The target is the ferric uptake regulation protein from Planctomycetota.

Target sequence: MTKNDESLDPVKQAIREAGLRATPARMATLQLLRASNTPLTHAVVSDHLAVNGVDKATAFRNLNDMVEAGLVRRTEVGDHVWRFEATSADHDNTHPHFLCVDCGTVSCLDDVKLTAGSQRASEKIGEVTEILLRGHCNECR

Starting binder sequence: RRRNLKKGEAIADIERDGDGWRIRIYTADAEDYAYDRKYKTKEAALEMAEGFAYNTGYKVEVNVYDN

Predicted starting complex, target first:
């Protein structure tokens, strides 16, 4: 089976449960993000959708609508390039990221957490919404 | 309202909306808005306009209506 109805049903259902119409563009976007091990840029997502005639502004709107609906998380690492990844009910959706300042690669750090002391210290300032580690990846050091 | 925009061009209008700030982004192809959202601060709305320009590659005219 080249296109399995079962593989489309979970993505379609997730989009509908989030309150959005399950358009082909939204399904393709969420499927792409779920298959990726790393956050993807708007450019990568837009290039994927362009084969179906979806323009860059529509891709931007779809991504940000899915962020608002909780299906996608947008990560900002200070280089003005937004990166997107699918959320998951089974995993911590607030996991930290590692940015290589040399090559720009962003990696997910699913098993990294602040210590209780560090969390209390940061909470004296305000609510922590994301954690970003900046450094030099093994390929660049 | 749409204007005479070419493909790849956009207008981002930022204006007060109650106790916050609303950004509306217009493109040639969008029926109403390519983007429409309220933010707590003018700076957050401006950051969204910059994010749109940088990530989509559109040439964006940003207007701020500080009433």
């Amino acid at each position: 089976m080249t296109k399995n109805d079962e593989s489309l049903d979970p993505v379609k259902q997730a989009i509908r449960e989030a309150g959005l119409r399950a358009t082909p563009a939204r399904m393709a976007t969420l499927q792409l993000l779920r298959a990726s091990n790393t956050p993807l840029t708007h450019a990568v997502v837009s290039d994927h959708l362009a084969v179906n005639g979806v323009d860059k502004a529509t891709a931007f709107r779809n991504l940000n609508d899915m962020v608002e609906a909780g299906l996608v998380r947008r990560t900002e690492v200070g280089d003005h390039v937004w990166r997107f990844e699918a959320t998951s009910a089974d995993h911590d959706n607030t996991h930290p990221h590692f940015l290589c300042v040399d090559c720009g690669t962003v990696s997910c750090l699913d098993d990294v957490k602040l210590t209780a002391g560090s969390q209390r210290a940061s909470e004296k300032i305000g609510e922590v919404t994301e954690i970003l580690l900046r450094g030099h990846c093994n390929e660049c050091r | 309202r749409r204007r005479n925009l070419k493909k790849g061009e956009a207008i981002a209008d930022i204006e007060r909306d109650g106790d916050g700030w609303r950004i509306r982004i217009y493109t040639a192809d969008a029926e109403d808005y390519a983007y429409d959202r309220k933010y707590k601060t003018k700076e957050a709305a401006l950051e969204m306009a910059e994010g749109f320009a940088y990530n989509t590659g559109y040439k964006v005219e940003v207007n701020v209506y500080d009433n």

Every structure and effect described here is a prediction, and none comes from measurement.

Q: The first trial takes the starting binder as its template. What does p.Thr27Ile do, at a loop residue that only grazes the target's Ala57?

A: Predicted affinity is essentially unchanged, and the template stays. Ile27 packs against Ala57, and the binder's Asp29 is no longer near the like-charged target Asp55. Both changes look favorable, yet they bring no clear benefit.

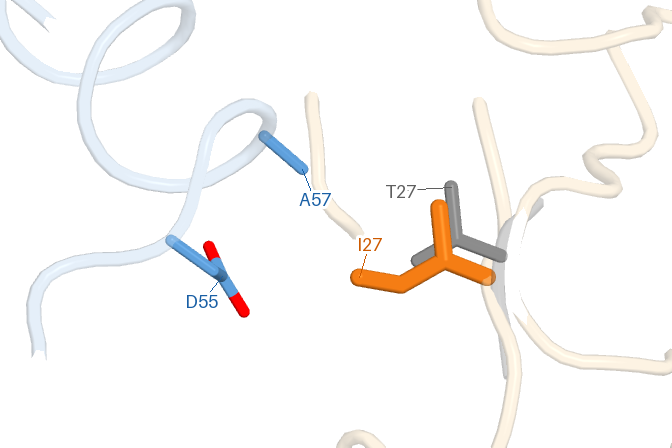
Close-up of p.Thr27Ile with target Asp55 and Ala57, showing the old side chain in gray, the new one in orange and target residues in blue. Only one of the repeated predictions is pictured each time, with dashes for its possible hydrogen bonds; the text follows the consensus of the predictions, so the two can differ.

Q: The binder's Gly8 lies in a loop and has no steady contact with the target. What follows from p.Gly8Glu?

A: Predicted affinity increases, and Glu8 joins the template. The glutamate makes no steady contact in this model either, although the binder's Thr56 gains a backbone hydrogen bond to the target's Lys56. The effect may be indirect, since replacing glycine restricts a loop's flexibility.

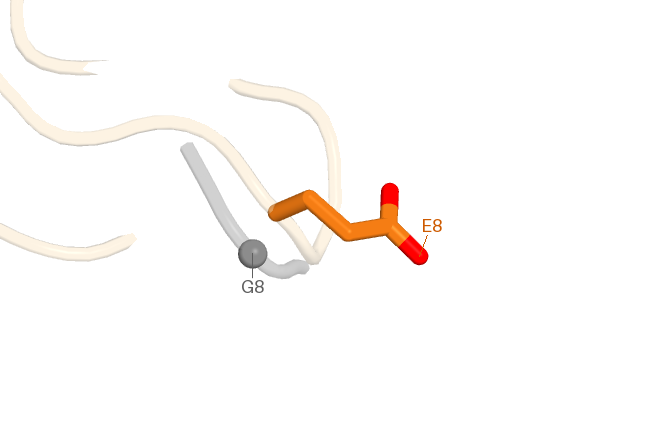
Close-up of p.Gly8Glu, with no target residue near enough to draw.

Q: Ala34, in the binder's third strand, brushes the target's Ala57, Phe60 and Arg61. How does p.Ala34Tyr fare?

A: There is little change in predicted affinity, so Ala34 remains. Tyr34 hydrogen-bonds to the backbone of target Ala57 and Thr58, packs against Ala57 and Arg61, and makes a backbone hydrogen bond to Arg61. Binder residues Phe52, Asn55 and Thr56 also gain packing. However, the neighboring Tyr33 loses its backbone bond to Arg61, and Tyr35 loses its packing on target Phe60 and Asn64. The bulky ring seems to trade some contacts for others.

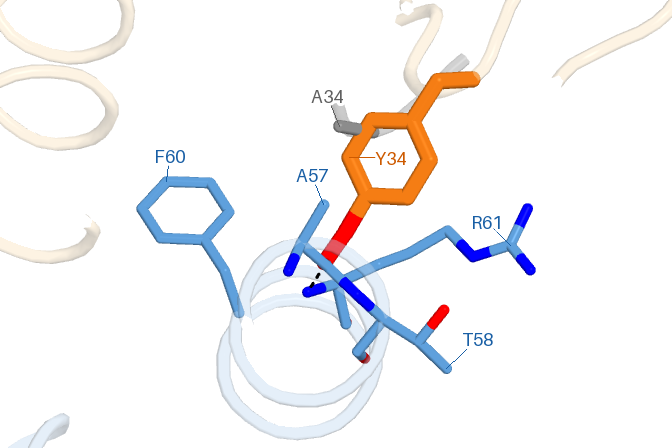
Close-up of p.Ala34Tyr with target Ala57, Thr58, Phe60 and Arg61.

Q: Phe52, on the binder's helix, rests against the target's Phe60. What happens with p.Phe52Arg?

A: Predicted affinity decreases sharply, and the template keeps Phe52. The variant cannot be placed on the target with confidence, so its contacts are unknown. A flexible, charged side chain is probably a poor substitute for a nonpolar ring lying against another ring.

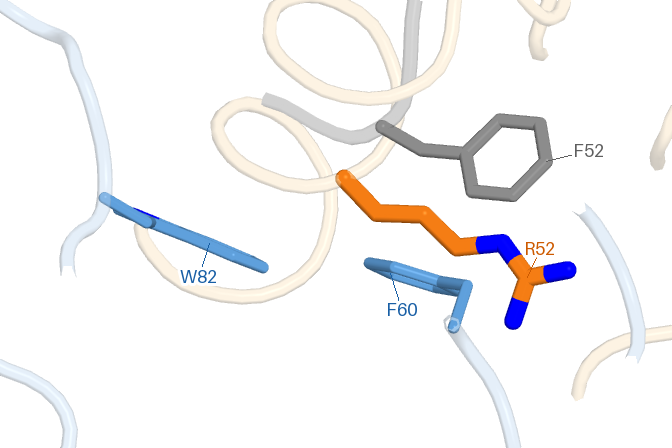
Close-up of p.Phe52Arg with target Phe60 and Trp82.

Q: What about p.Ala34Ser, at the strand alanine that lightly touches target Ala57, Phe60 and Arg61?

A: This trial increases predicted affinity, and Ser34 is carried forward. It makes a backbone hydrogen bond to Arg61, and the binder's Phe52 gains packing on Ala57. Meanwhile, binder Tyr35 loses contact with target Asn64, and binder Thr56 loses its backbone bond to target Lys56. Tyr34 also bonded to Arg61, so that bond alone does not explain the gain. Serine may be small enough to allow it without pulling Tyr35 off target Phe60.

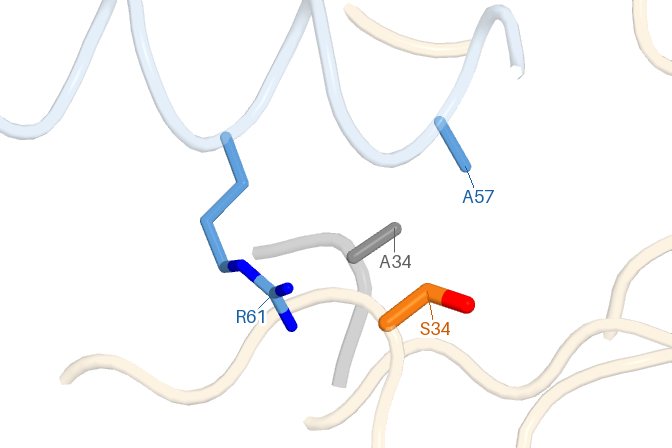
Close-up of p.Ala34Ser with target Ala57 and Arg61.

Q: The binder's helical Glu50 only just reaches the target's His80. Does p.Glu50Asp matter?

A: Predicted affinity holds about level, and the substitution is not kept. The shorter aspartate has no steady target contact, which suggests that the glancing touch on His80 contributes little.

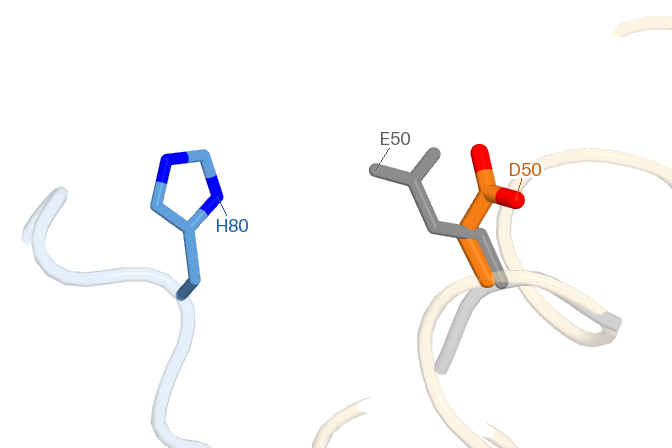
Close-up of p.Glu50Asp with target His80.

Q: Asn55, on the binder's helix, packs against target His42 and Trp82. It also makes a backbone hydrogen bond to His42 and bonds to the backbone of Trp82. What does p.Asn55Gln bring?

A: An increase in predicted affinity makes this variant the template. Gln55 keeps those interactions, adds packing on target Phe60 and hydrogen-bonds to the backbone of target His80, as Asn55 did in the starting model. Binder Tyr35 regains its contact with target Asn64, and binder Thr56 packs against target Lys56. The extra methylene probably lets the amide reach the target's loop more comfortably while adding surface against the aromatic rings.

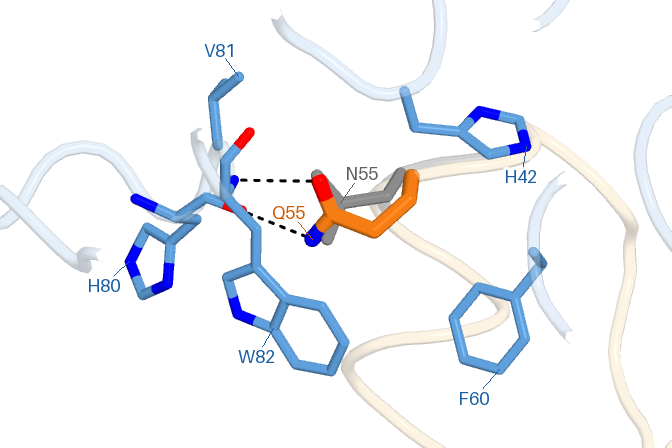
Close-up of p.Asn55Gln with target His42, Phe60, His80, Val81 and Trp82.

Q: Ala44 sits on the binder's helix without steadily touching the target. What is the effect of p.Ala44Glu?

A: Predicted affinity barely moves, and the template is unchanged. Glu44 finds no partner on the target. The binder's Gln55 picks up packing on target Val81, with no evident benefit.

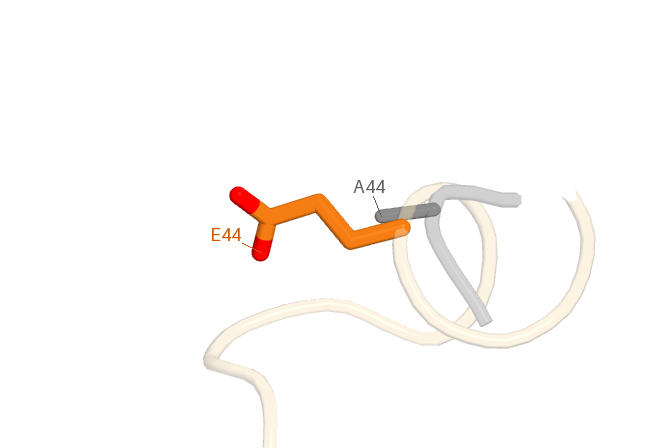
Close-up of p.Ala44Glu, with no target residue within drawing range.

Q: What comes of p.Lys40Asp, which reverses the charge of a binder loop residue with no steady target contact?

A: The trial leaves predicted affinity about the same, so Lys40 stays. Asp40 does not engage the target either, and the sign of the charge appears unimportant here.

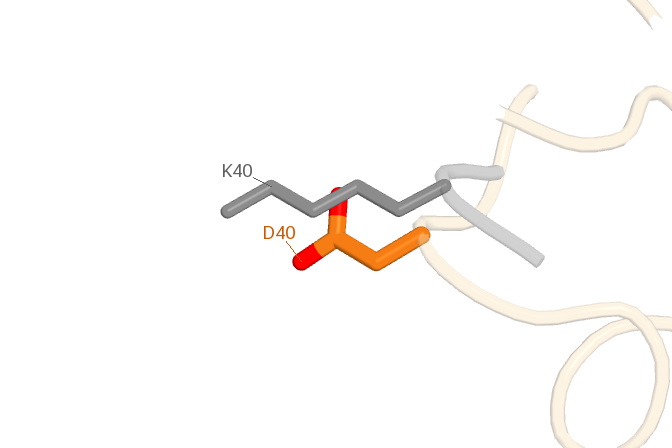
Close-up of p.Lys40Asp, with no target residue close enough to show.

Q: Glu31 is another binder loop residue without a lasting target contact. How does the design respond to p.Glu31Asp?

A: No real shift in predicted affinity results, and Glu31 is retained. Aspartate preserves the charge and likewise makes no steady contact, so shortening the side chain probably alters little at the interface.

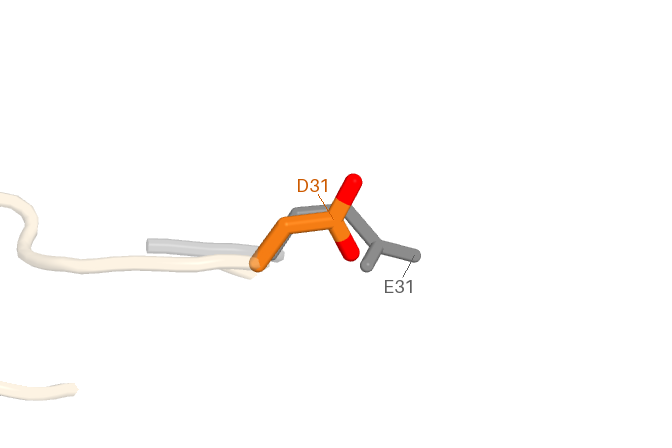
Close-up of p.Glu31Asp, drawn without target residues because none is near enough.

Q: The binder's Gln55 packs on target His42, Phe60 and Trp82, with hydrogen bonds to His42, His80 and Trp82. What does p.Gln55Pro do?

A: The decrease in predicted affinity is large, and Gln55 stays. Modelling yields no reliable bound arrangement. Proline has neither a side-chain amide nor a backbone NH, so it likely forfeits hydrogen bonds and may also distort the helix.

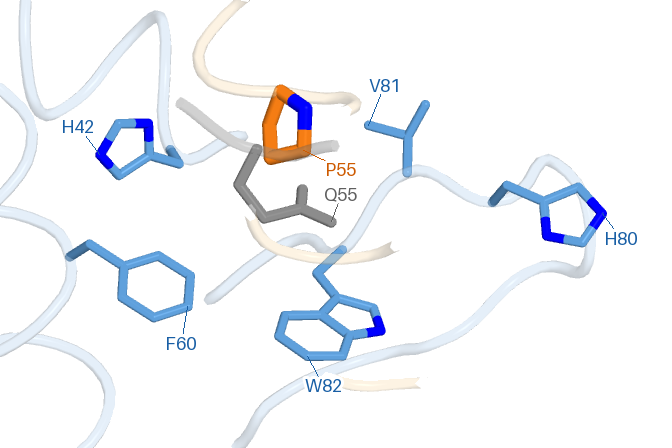
Close-up of p.Gln55Pro with target His42, Phe60, His80, Val81 and Trp82.

Q: Asp66, in a loop near the binder's C-terminus, has no steady contact with the target. Does p.Asp66Glu make a difference?

A: Predicted affinity is much as before, and the template keeps aspartate. Even with its longer reach, Glu66 forms no lasting contact.

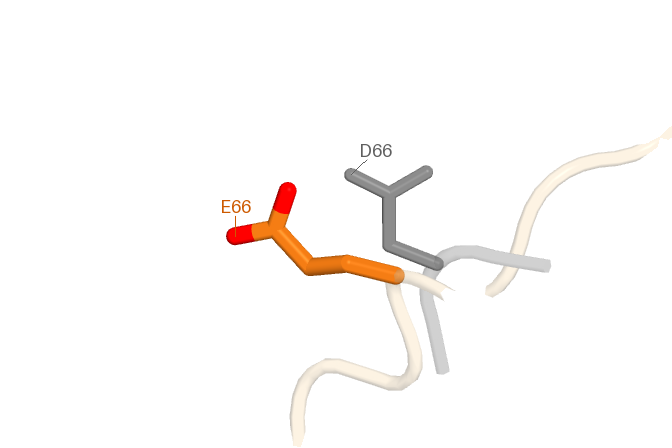
Close-up of p.Asp66Glu, with no target residue near enough to appear.

Q: Lys38 lies in the binder's third strand and does not steadily touch the target. What happens with p.Lys38Arg?

A: The substitution has no clear effect on predicted affinity and is set aside. Arg38 also lacks a target partner, although the adjacent Arg37 forms salt bridges to the target. Neighbors in a strand usually point in opposite directions, which may explain the contrast.

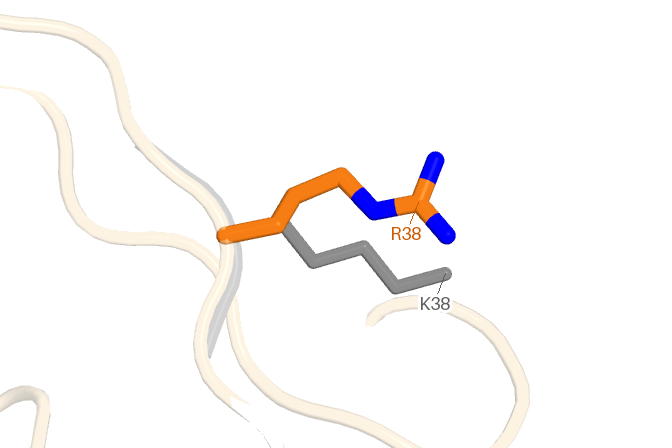
Close-up of p.Lys38Arg, with no target residue in drawing range.

Q: How does p.Gln55Ile fare, replacing the binder glutamine that packs among target His42, Phe60 and Trp82 and hydrogen-bonds to His42, His80 and Trp82?

A: Predicted affinity decreases steeply, so the template is unchanged. Ile55 still packs against the same rings but makes none of the hydrogen bonds. Binder Tyr54 gains packing on His42, while binder Thr56 loses its packing on His42 and Phe60. A salt bridge present in this template, between binder Glu8 and target Lys56, also disappears. Taken with the asparagine, glutamine and proline results, this suggests that the site needs an amide as well as nonpolar contact, though isoleucine's branched shape may add to the cost.

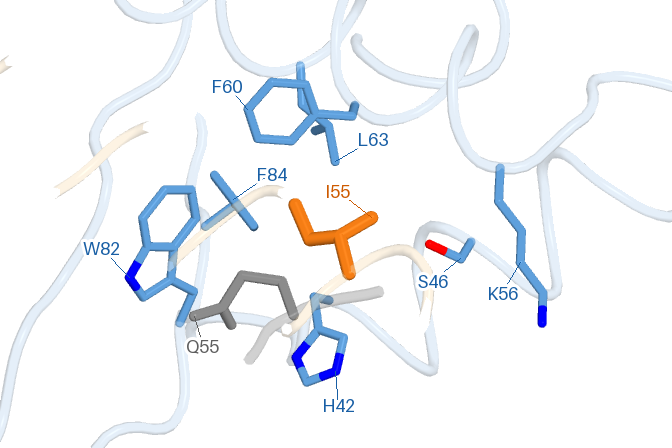
Close-up of p.Gln55Ile with nearby target residues including His42, Lys56, Phe60 and Trp82.

Q: The binder's loop residue Tyr33 now only skims the target's Arg61. What is the result of p.Tyr33Pro?

A: Predicted affinity stays roughly where it was, and Tyr33 remains. Pro33 has no steady target contact. Binder Asp29 is no longer close to the like-charged target Asp55, and binder Tyr35 loses its packing on target Asn64. These changes may offset each other, or both may be minor.

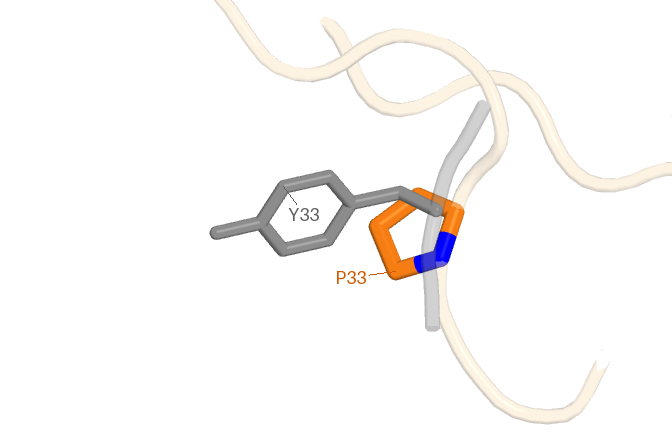
Close-up of p.Tyr33Pro, with no target residue close enough to draw.

Q: The binder's Phe52 packs against target Ala57 and Phe60 in the current template. What does p.Phe52Leu do?

A: Predicted affinity decreases, though less severely than with arginine, and Phe52 is kept. Leu52 still touches Phe60 but loses Ala57, and the binder's Tyr35 also loses its packing on Phe60. Nonpolar character seems to help only partway, with the larger, flat ring probably needed to span this patch.

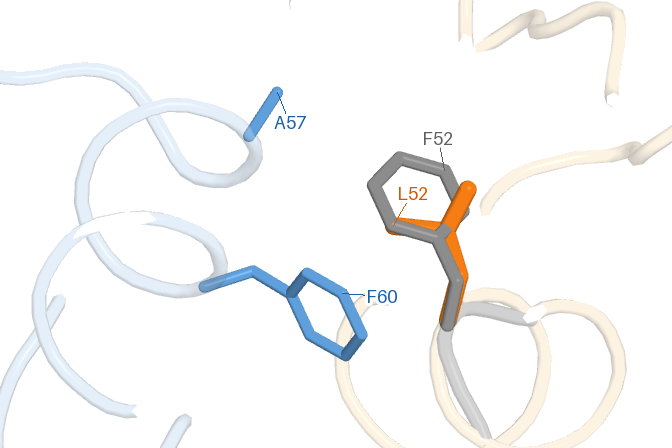
Close-up of p.Phe52Leu with target Ala57 and Phe60.

Q: Which design is best overall?

A: It is the template carrying p.Gly8Glu+p.Ala34Ser+p.Asn55Gln. Its predicted affinity is far higher than that of the starting binder, and its interface is modelled with confidence.

Final binder sequence: RRRNLKKEEAIADIERDGDGWRIRIYTADAEDYSYDRKYKTKEAALEMAEGFAYQTGYKVEVNVYDN

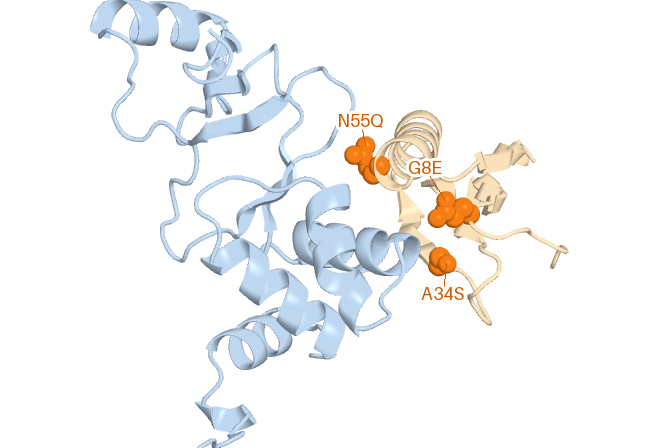
The whole final complex, with the target in pale blue, the binder in pale orange and the side chains that differ from the start as orange spheres.

Q: What does this target want from a binder?

A: The predictions favor nonpolar packing around the target's Phe60 and Trp82, anchored by hydrogen bonds. At binder position 52 they favor an aromatic ring covering target Ala57 and Phe60. At position 55 they favor an amide, glutamine over asparagine, that lies against target His42, Phe60 and Trp82 and bonds to the backbone of His80 and Trp82. Binder Tyr35, Met48, Tyr54, Thr56 and Tyr58 supply further packing, although no trial substitutes them.

Around this core, the models favor a small serine at binder position 34, whose backbone bonds to target Arg61. They also favor glutamate at position 8, which pairs with target Lys56 in the final complex. The binder's Arg37, also untested, forms salt bridges with target Asp65 and Glu68.

The substitutions predicted to do harm are arginine or leucine at binder position 52 and proline or isoleucine at position 55. Those tried at positions 27, 31, 33, 38, 40, 44, 50 and 66 make little predicted difference, and extra contacts, like those of Tyr34, do not by themselves raise predicted affinity.